A glutamate, carried on a loop beside a strand, is the most distinctive residue of this site. The target is a dinitrogenase iron-molybdenum cofactor biosynthesis domain-containing protein from a Candidatus Bathyarchaeota archaeon, and the binder is a nanobody. All structures here are predicted, and every verdict on binding is computed from them rather than measured.

The target sequence: MVKLKIAVPTKAYAGLEDVVSEVFGKAKTFTIVEVENGQIRNVHVIDNPAASYDYGSGPVAVKTLADLKVDFVLAAELGPGASGLLEHHNIRKVLVKPNTKVSDAVKENVAKLKV

The starting nanobody, which is the first lead: QVQLVESGGGSVQAGGSLRLSCAASGNTSDIYNYGWFRQAPGKEREGVAALNLSVGKTYYADSVKGRFTVSLDNAKNTVYLQMNSLKPEDTALYYCAASGINFISSYFGPSYFDYWGQGTQVTVSA

Modelled complex:
Amino acid sequence: MVKLKIAVPTKAYAGLEDVVSEVFGKAKTFTIVEVENGQIRNVHVIDNPAASYDYGSGPVAVKTLADLKVDFVLAAELGPGASGLLEHHNIRKVLVKPNTKVSDAVKENVAKLKV
Amino acid sequence: QVQLVESGGGSVQAGGSLRLSCAASGNTSDIYNYGWFRQAPGKEREGVAALNLSVGKTYYADSVKGRFTVSLDNAKNTVYLQMNSLKPEDTALYYCAASGINFISSYFGPSYFDYWGQGTQVTVSA
Repeated sequence: MVKLKIAVPTKAYAGLEDVVSEVFGKAKTFTIVEVENGQIRNVHVIDNPAASYDYGSGPVAVKTLADLKVDFVLAAELGPGASGLLEHHNIRKVLVKPNTKVSDAVKENVAKLKV
Repeated sequence: QVQLVESGGGSVQAGGSLRLSCAASGNTSDIYNYGWFRQAPGKEREGVAALNLSVGKTYYADSVKGRFTVSLDNAKNTVYLQMNSLKPEDTALYYCAASGINFISSYFGPSYFDYWGQGTQVTVSA
């Protein structure tokens, strides 16, 4: 049984119906999608605590995802700082187009997401 | 695979009541959510009510809160939508839906649901 936890920076609270945010660190929310054997099995949305930060939103966002034990991030853009921090926490990244529907982004990339 | 069959639609006058039924069959043990959606002519399909089986919570669109109640009879594998105080704007084709995705949110939409019934018409005359 292969279980993966995927974080998607999103714009609101619609979960699978939401879209990928243009930004990572100051995204309003993260949509957390759990996939088992290639199928979506669990979805919940969290507020991004970093969204309200004047400075240092990238590290706070990465810490938040690391604490949730996220395996992958599907994001539109990641700066080298955020990318390095994700790598440090063994969180792999996949670049996707901004404003892509979350359900589509996950389904289109699920085959690339390996343990 | 899950099959869903709706029944109980019909015509009523405003202020009346109807109860929709949705008989679920097949492999229902993996279903976490049931939902009711509706689609009026020329409009997009919208969520009406949902029931999360893992925590027993129900969710409603603002337009139907206090008037509609979703419930499940586990023994019959049948989901109900009790619709009271019906208004002409409730006129639509009503769909039952089921999801193997566990979600706990009032922000439910069609992308969450894998299984759909064929729909039952509800018509509310002024």

Numbering runs sequentially along each chain and follows no antibody scheme. Substitutions are always in the binder, which initially meets the target through its CDR3 loop.

Binder G109, in CDR3, only grazes the target's loop glutamate, E17. Is a mutant with G to M at position 109 a tighter or a looser binder than the current lead?

Much looser, by prediction, and it is dropped. The mutant cannot be placed on the target with confidence. Glycine takes little room and permits unusual backbone angles, so methionine may crowd the site or distort the loop.

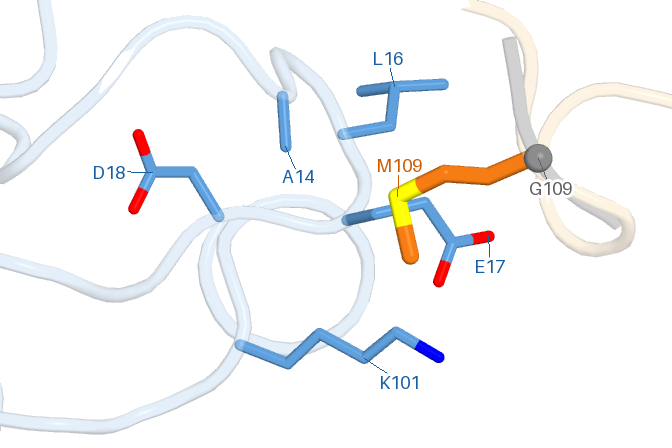
G to M at 109, laid onto the earlier pose near target L16, E17 and K101, with the old side chain gray, the new one orange and target residues blue. In every panel, a dashed line is a polar contact in that particular model; the discussion ignores those that don't recur across predictions.

Binder Y107, also in CDR3, rests against target Y13. Does Y to F at position 107 tighten or loosen the modelled complex?

It loosens the complex, so tyrosine stays. No reliable binding position emerges. Only a hydroxyl has been removed, which suggests that this group matters, although it makes no identified hydrogen bond with the target.

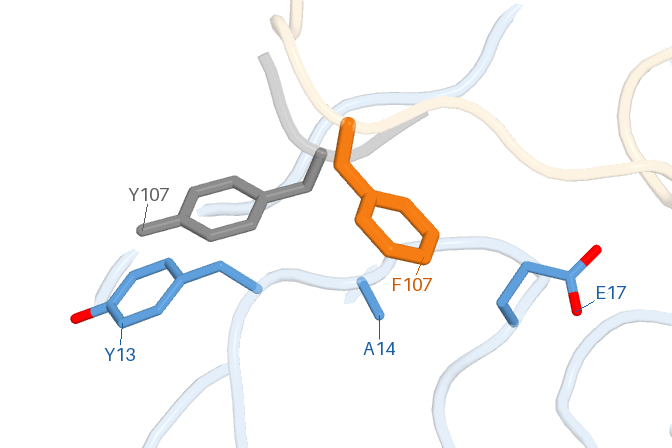
Y to F at 107, with target Y13, A14 and E17.

Binder P110 sits in CDR3 at the fringe of target E17. Is P to D at position 110 one to keep or to toss?

Toss; predicted binding worsens, and the docking becomes uncertain. Proline restricts the backbone and may hold the loop in shape. Aspartate gives up that restraint and also brings a negative charge near the glutamate.

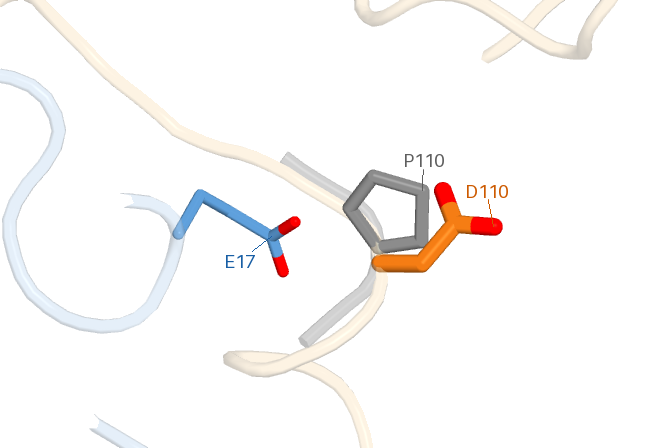
P to D at 110, with target E17.

In CDR3, binder I101 lies against target I40, N42 and V43, while binder S111 hydrogen-bonds to target E17 and K101. Is I to L at position 101, together with S to E at 111, expected to enhance or reduce affinity?

It is expected to reduce affinity sharply, and neither is kept. The model finds no convincing arrangement. A glutamate in place of the small serine could repel target E17, and leucine's different branching could fit the strand poorly, but their effects cannot be separated.

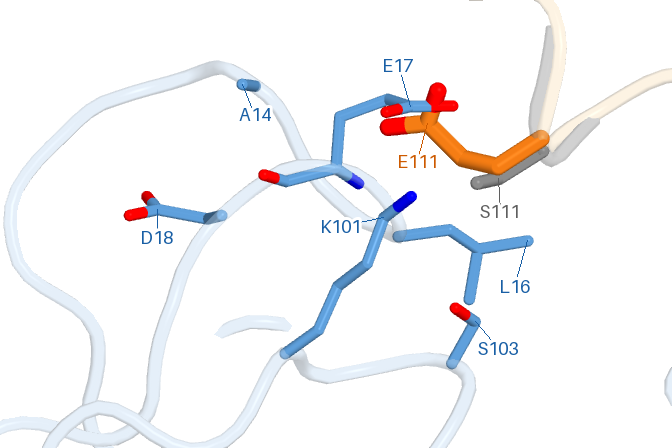
S to E at 111, laid onto the earlier pose near target E17, K101 and S103.

Binder D30, in CDR1, makes no lasting contact with the target, and P110 skims target E17. Does D to A at position 30, with P to A at 110, weaken or strengthen binding?

It weakens predicted binding and is discarded, with the binder's placement left in doubt. Both an acidic and a neutral replacement for P110 have now accompanied a loss, which fits a structural role for proline, though the substitution at 30 may contribute.

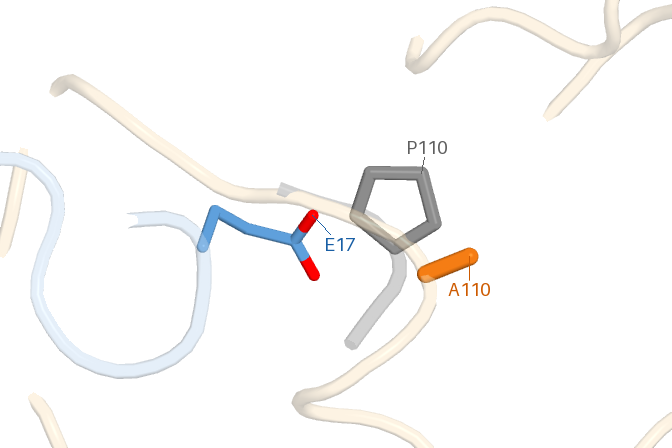
P to A at 110, with target E17.

Binder Y112, in CDR3, hydrogen-bonds to the backbone of target A14 and L16 and nestles against G15, L16 and V43. Binder D30 has no regular partner. How does Y to A at position 112, with D to N at 30, alter recognition of the target?

Predicted recognition becomes much worse, and the lead stands. No dependable complex is modelled. Alanine has neither the ring nor the hydroxyl with which tyrosine bridges the target's loop and strand, making it the likelier cause, although it is not tested alone.

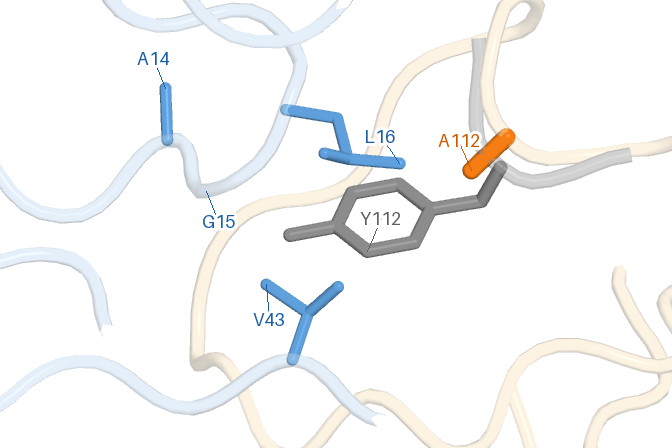
Y to A at 112, with target A14, G15, L16 and V43.

In CDR3, binder G100 brushes target R41, binder F103 brushes target V43, and binder I104 has no consistent contact. Do G to F at position 100, F to W at 103 and I to T at 104 make a tighter or a looser binder?

Tighter, in the prediction, and this mutant becomes the current lead. F100 now lies against target R41, while W103 still only skims V43 and T104 stays clear. An aromatic ring suits arginine's long chain and flat, charged tip, so F100 is a plausible contributor, but the gain belongs to the three together.

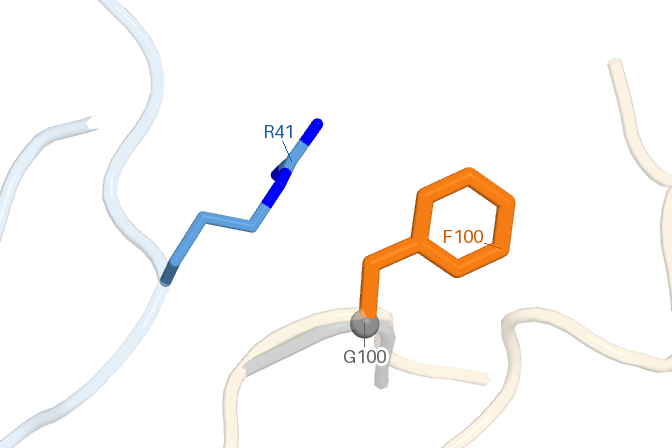
G to F at 100, with target R41.

In this lead, binder F100 leans on target R41, Y107 now lies against target A14 and E17, and G109 grazes E17. Do F to L at position 100, Y to G at 107 and G to Q at 109 tighten or loosen the modelled complex?

They loosen it greatly and are set aside. The model no longer settles on a position for the binder. Two aromatic rings disappear and a side chain appears where glycine had none; any of these could be responsible.

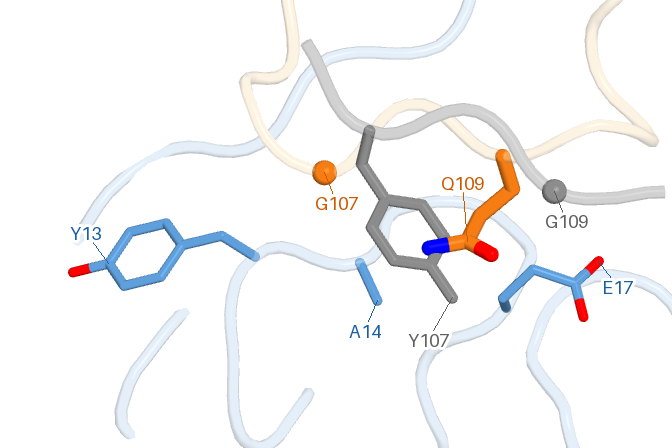
Y to G at 107 and G to Q at 109, with target Y13, A14 and E17.

Binder S54, in CDR2, does not engage the target. For binding, is S to N at position 54 a keep or a toss?

Either would do, since predicted binding is about the same, and the lead retains serine. Asparagine also finds no partner, as might be expected of a modest polar exchange away from the interface.

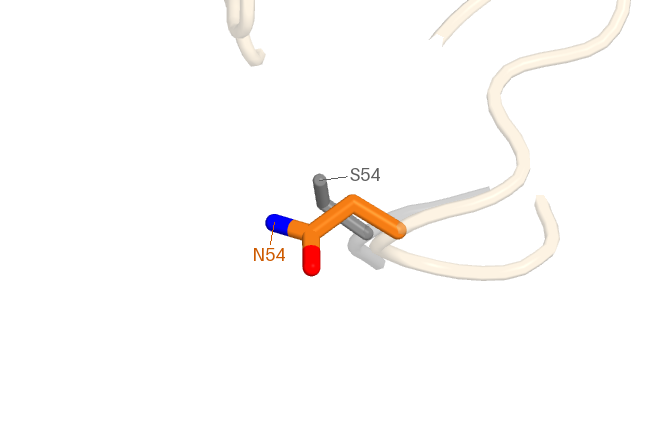
S to N at 54, with no target residue close enough to be drawn.

Binder Y107 rests on target A14 and E17. Is Y to W at position 107 expected to enhance or reduce affinity?

It is expected to reduce it, so tyrosine remains. Tryptophan touches the same residues, and binder W103 even gains contact with target V43, so the contacts do not explain the loss. Since phenylalanine also fares worse, the position may need tyrosine's particular combination of size and hydroxyl.

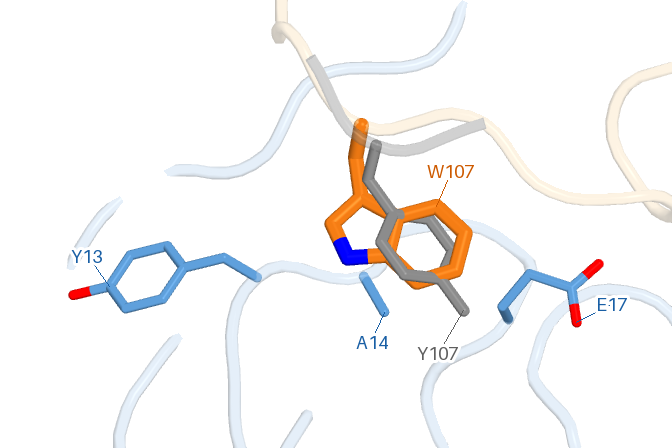
Y to W at 107, with target Y13, A14 and E17.

Binder Y32 and N33 are CDR1 neighbours with no persistent hold on the target. Do Y to N at position 32 and N to Y at 33 weaken or strengthen binding?

They strengthen predicted binding, and both enter the current lead. Neither new residue engages the target, but binder W103 now sits against target V43. Moving the aromatic ring may help support CDR3, though that contact also appeared in the less favorable W107 mutant and is not a sufficient explanation.

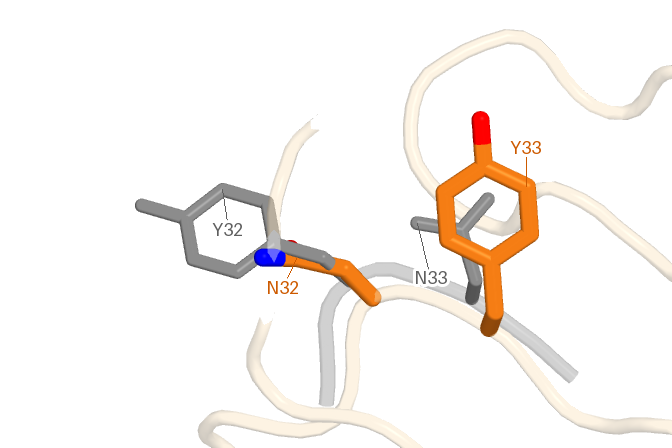
Y to N at 32 and N to Y at 33, with no target residue close enough to be drawn.

Binder D114, near the end of CDR3, makes no sustained target contact. How does D to N at position 114 alter recognition?

Recognition improves in the model, and N114 is carried forward. It forms no lasting contact either. Removing a negative charge might ease the approach to target E17 or change how CDR3 sits, but the contacts offer no direct reason.

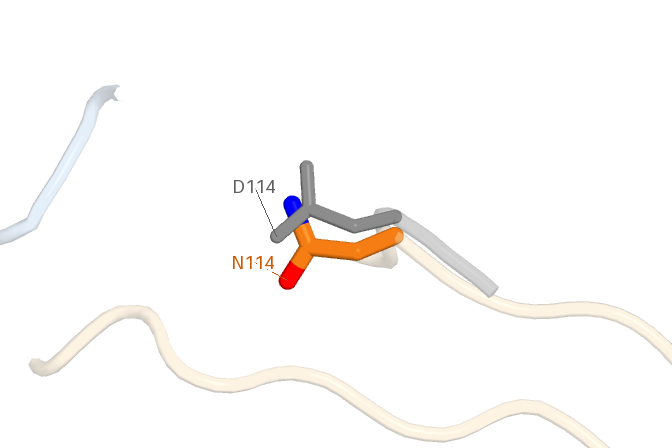
D to N at 114, with no target residue close enough to be drawn.

Binder N102, in CDR3, pairs backbone to backbone with target R41 and V43. Y107 lies on target A14 and E17, and G109 just reaches E17. Do N to E at position 102, Y to L at 107 and G to K at 109 give a tighter or a looser binder?

Far looser, by prediction, and none is adopted. The binding position is unresolved. Charges that might seem to complement target R41 and E17 do not rescue this combination. Losing Y107 and G109 is a likely cost, since replacing either alone was unfavorable, and the effect of E102 remains unknown.

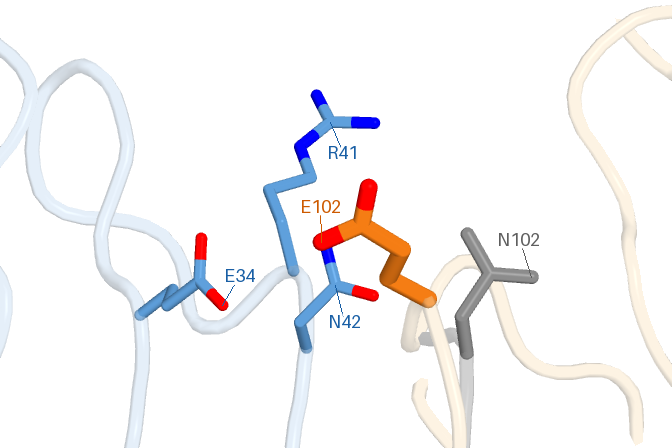
N to E at 102, laid onto the earlier pose near target E34, R41 and N42.

Binder D30 has no stable contact, Y107 meets target A14 and E17, and Y112 hydrogen-bonds to the target's loop backbone while touching L16 and V43. Do D to L at position 30, Y to V at 107 and Y to E at 112 tighten or loosen the modelled complex?

They loosen it severely, and the lead is unchanged. No trustworthy docking results. Both interface tyrosines are lost, and a charged glutamate seems ill suited to the nonpolar L16 and V43, but no single substitution can be blamed.

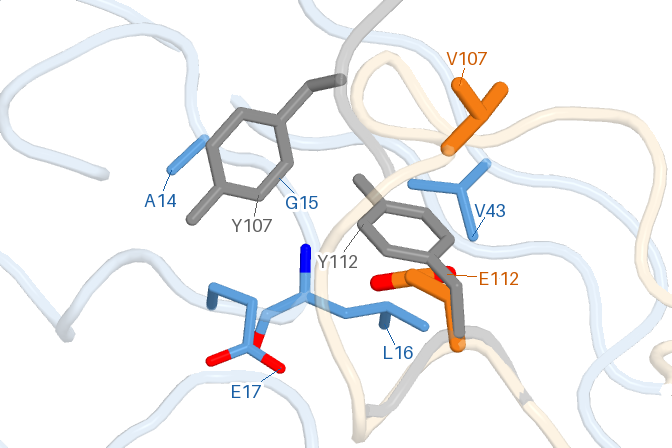
Y to E at 112 and Y to V at 107, laid onto the earlier pose near target A14, L16, E17 and V43.

Binder N102 shares backbone hydrogen bonds with target R41 and V43, and Y107 covers target A14 and E17. Are N to W at position 102 and Y to K at 107 worth keeping?

Toss them; predicted binding worsens. W102 preserves the backbone pairing, which can survive a change of side chain, and adds contact with target N42. Binder K107, however, loses hold of the target despite a charge opposite to that of E17. The missing tyrosine is the likelier cause, though W102 is never tested alone.

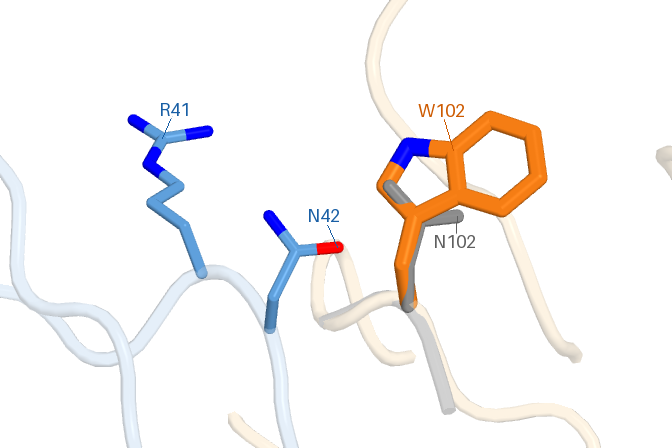
N to W at 102, with target R41 and N42.

The best design overall is the lead that gained N114, and it also carries N32, Y33, F100, W103 and T104. Its interface is modelled with confidence, and it is predicted to bind far better than the starting nanobody.

The final sequence: QVQLVESGGGSVQAGGSLRLSCAASGNTSDINYYGWFRQAPGKEREGVAALNLSVGKTYYADSVKGRFTVSLDNAKNTVYLQMNSLKPEDTALYYCAASFINWTSSYFGPSYFNYWGQGTQVTVSA

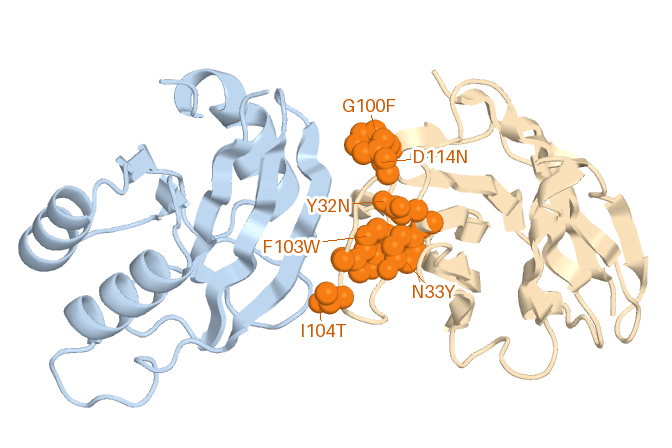
The whole final complex, with the target pale blue, the binder pale orange and side chains that differ from the start as orange spheres.

For this target, the predictions favor a CDR3 that holds both the strand and the neighbouring loop. Along the strand, binder F100 lays an aromatic ring against target Q39 and R41, I101 offers a branched nonpolar side chain to I40, the backbone at 102 pairs with R41 and V43, and W103 rests on V43. At the loop, the models favor tyrosine at binder 107 against target A14 and E17, a small polar serine at 111 hydrogen-bonding to target E17 and S103, and tyrosine at 112, bonding to the backbone of A14 and L16 and touching L16 and V43.

Away from direct contact, the predictions favor the N32 and Y33 pair and a neutral asparagine at 114. They argue against replacing Y107, even with another aromatic, and against giving up G109 or P110, which probably shape the loop. Acidic residues at 110 to 112 and alanine at 112 also look best avoided, although the evidence at 111 and 112 comes only from combined substitutions.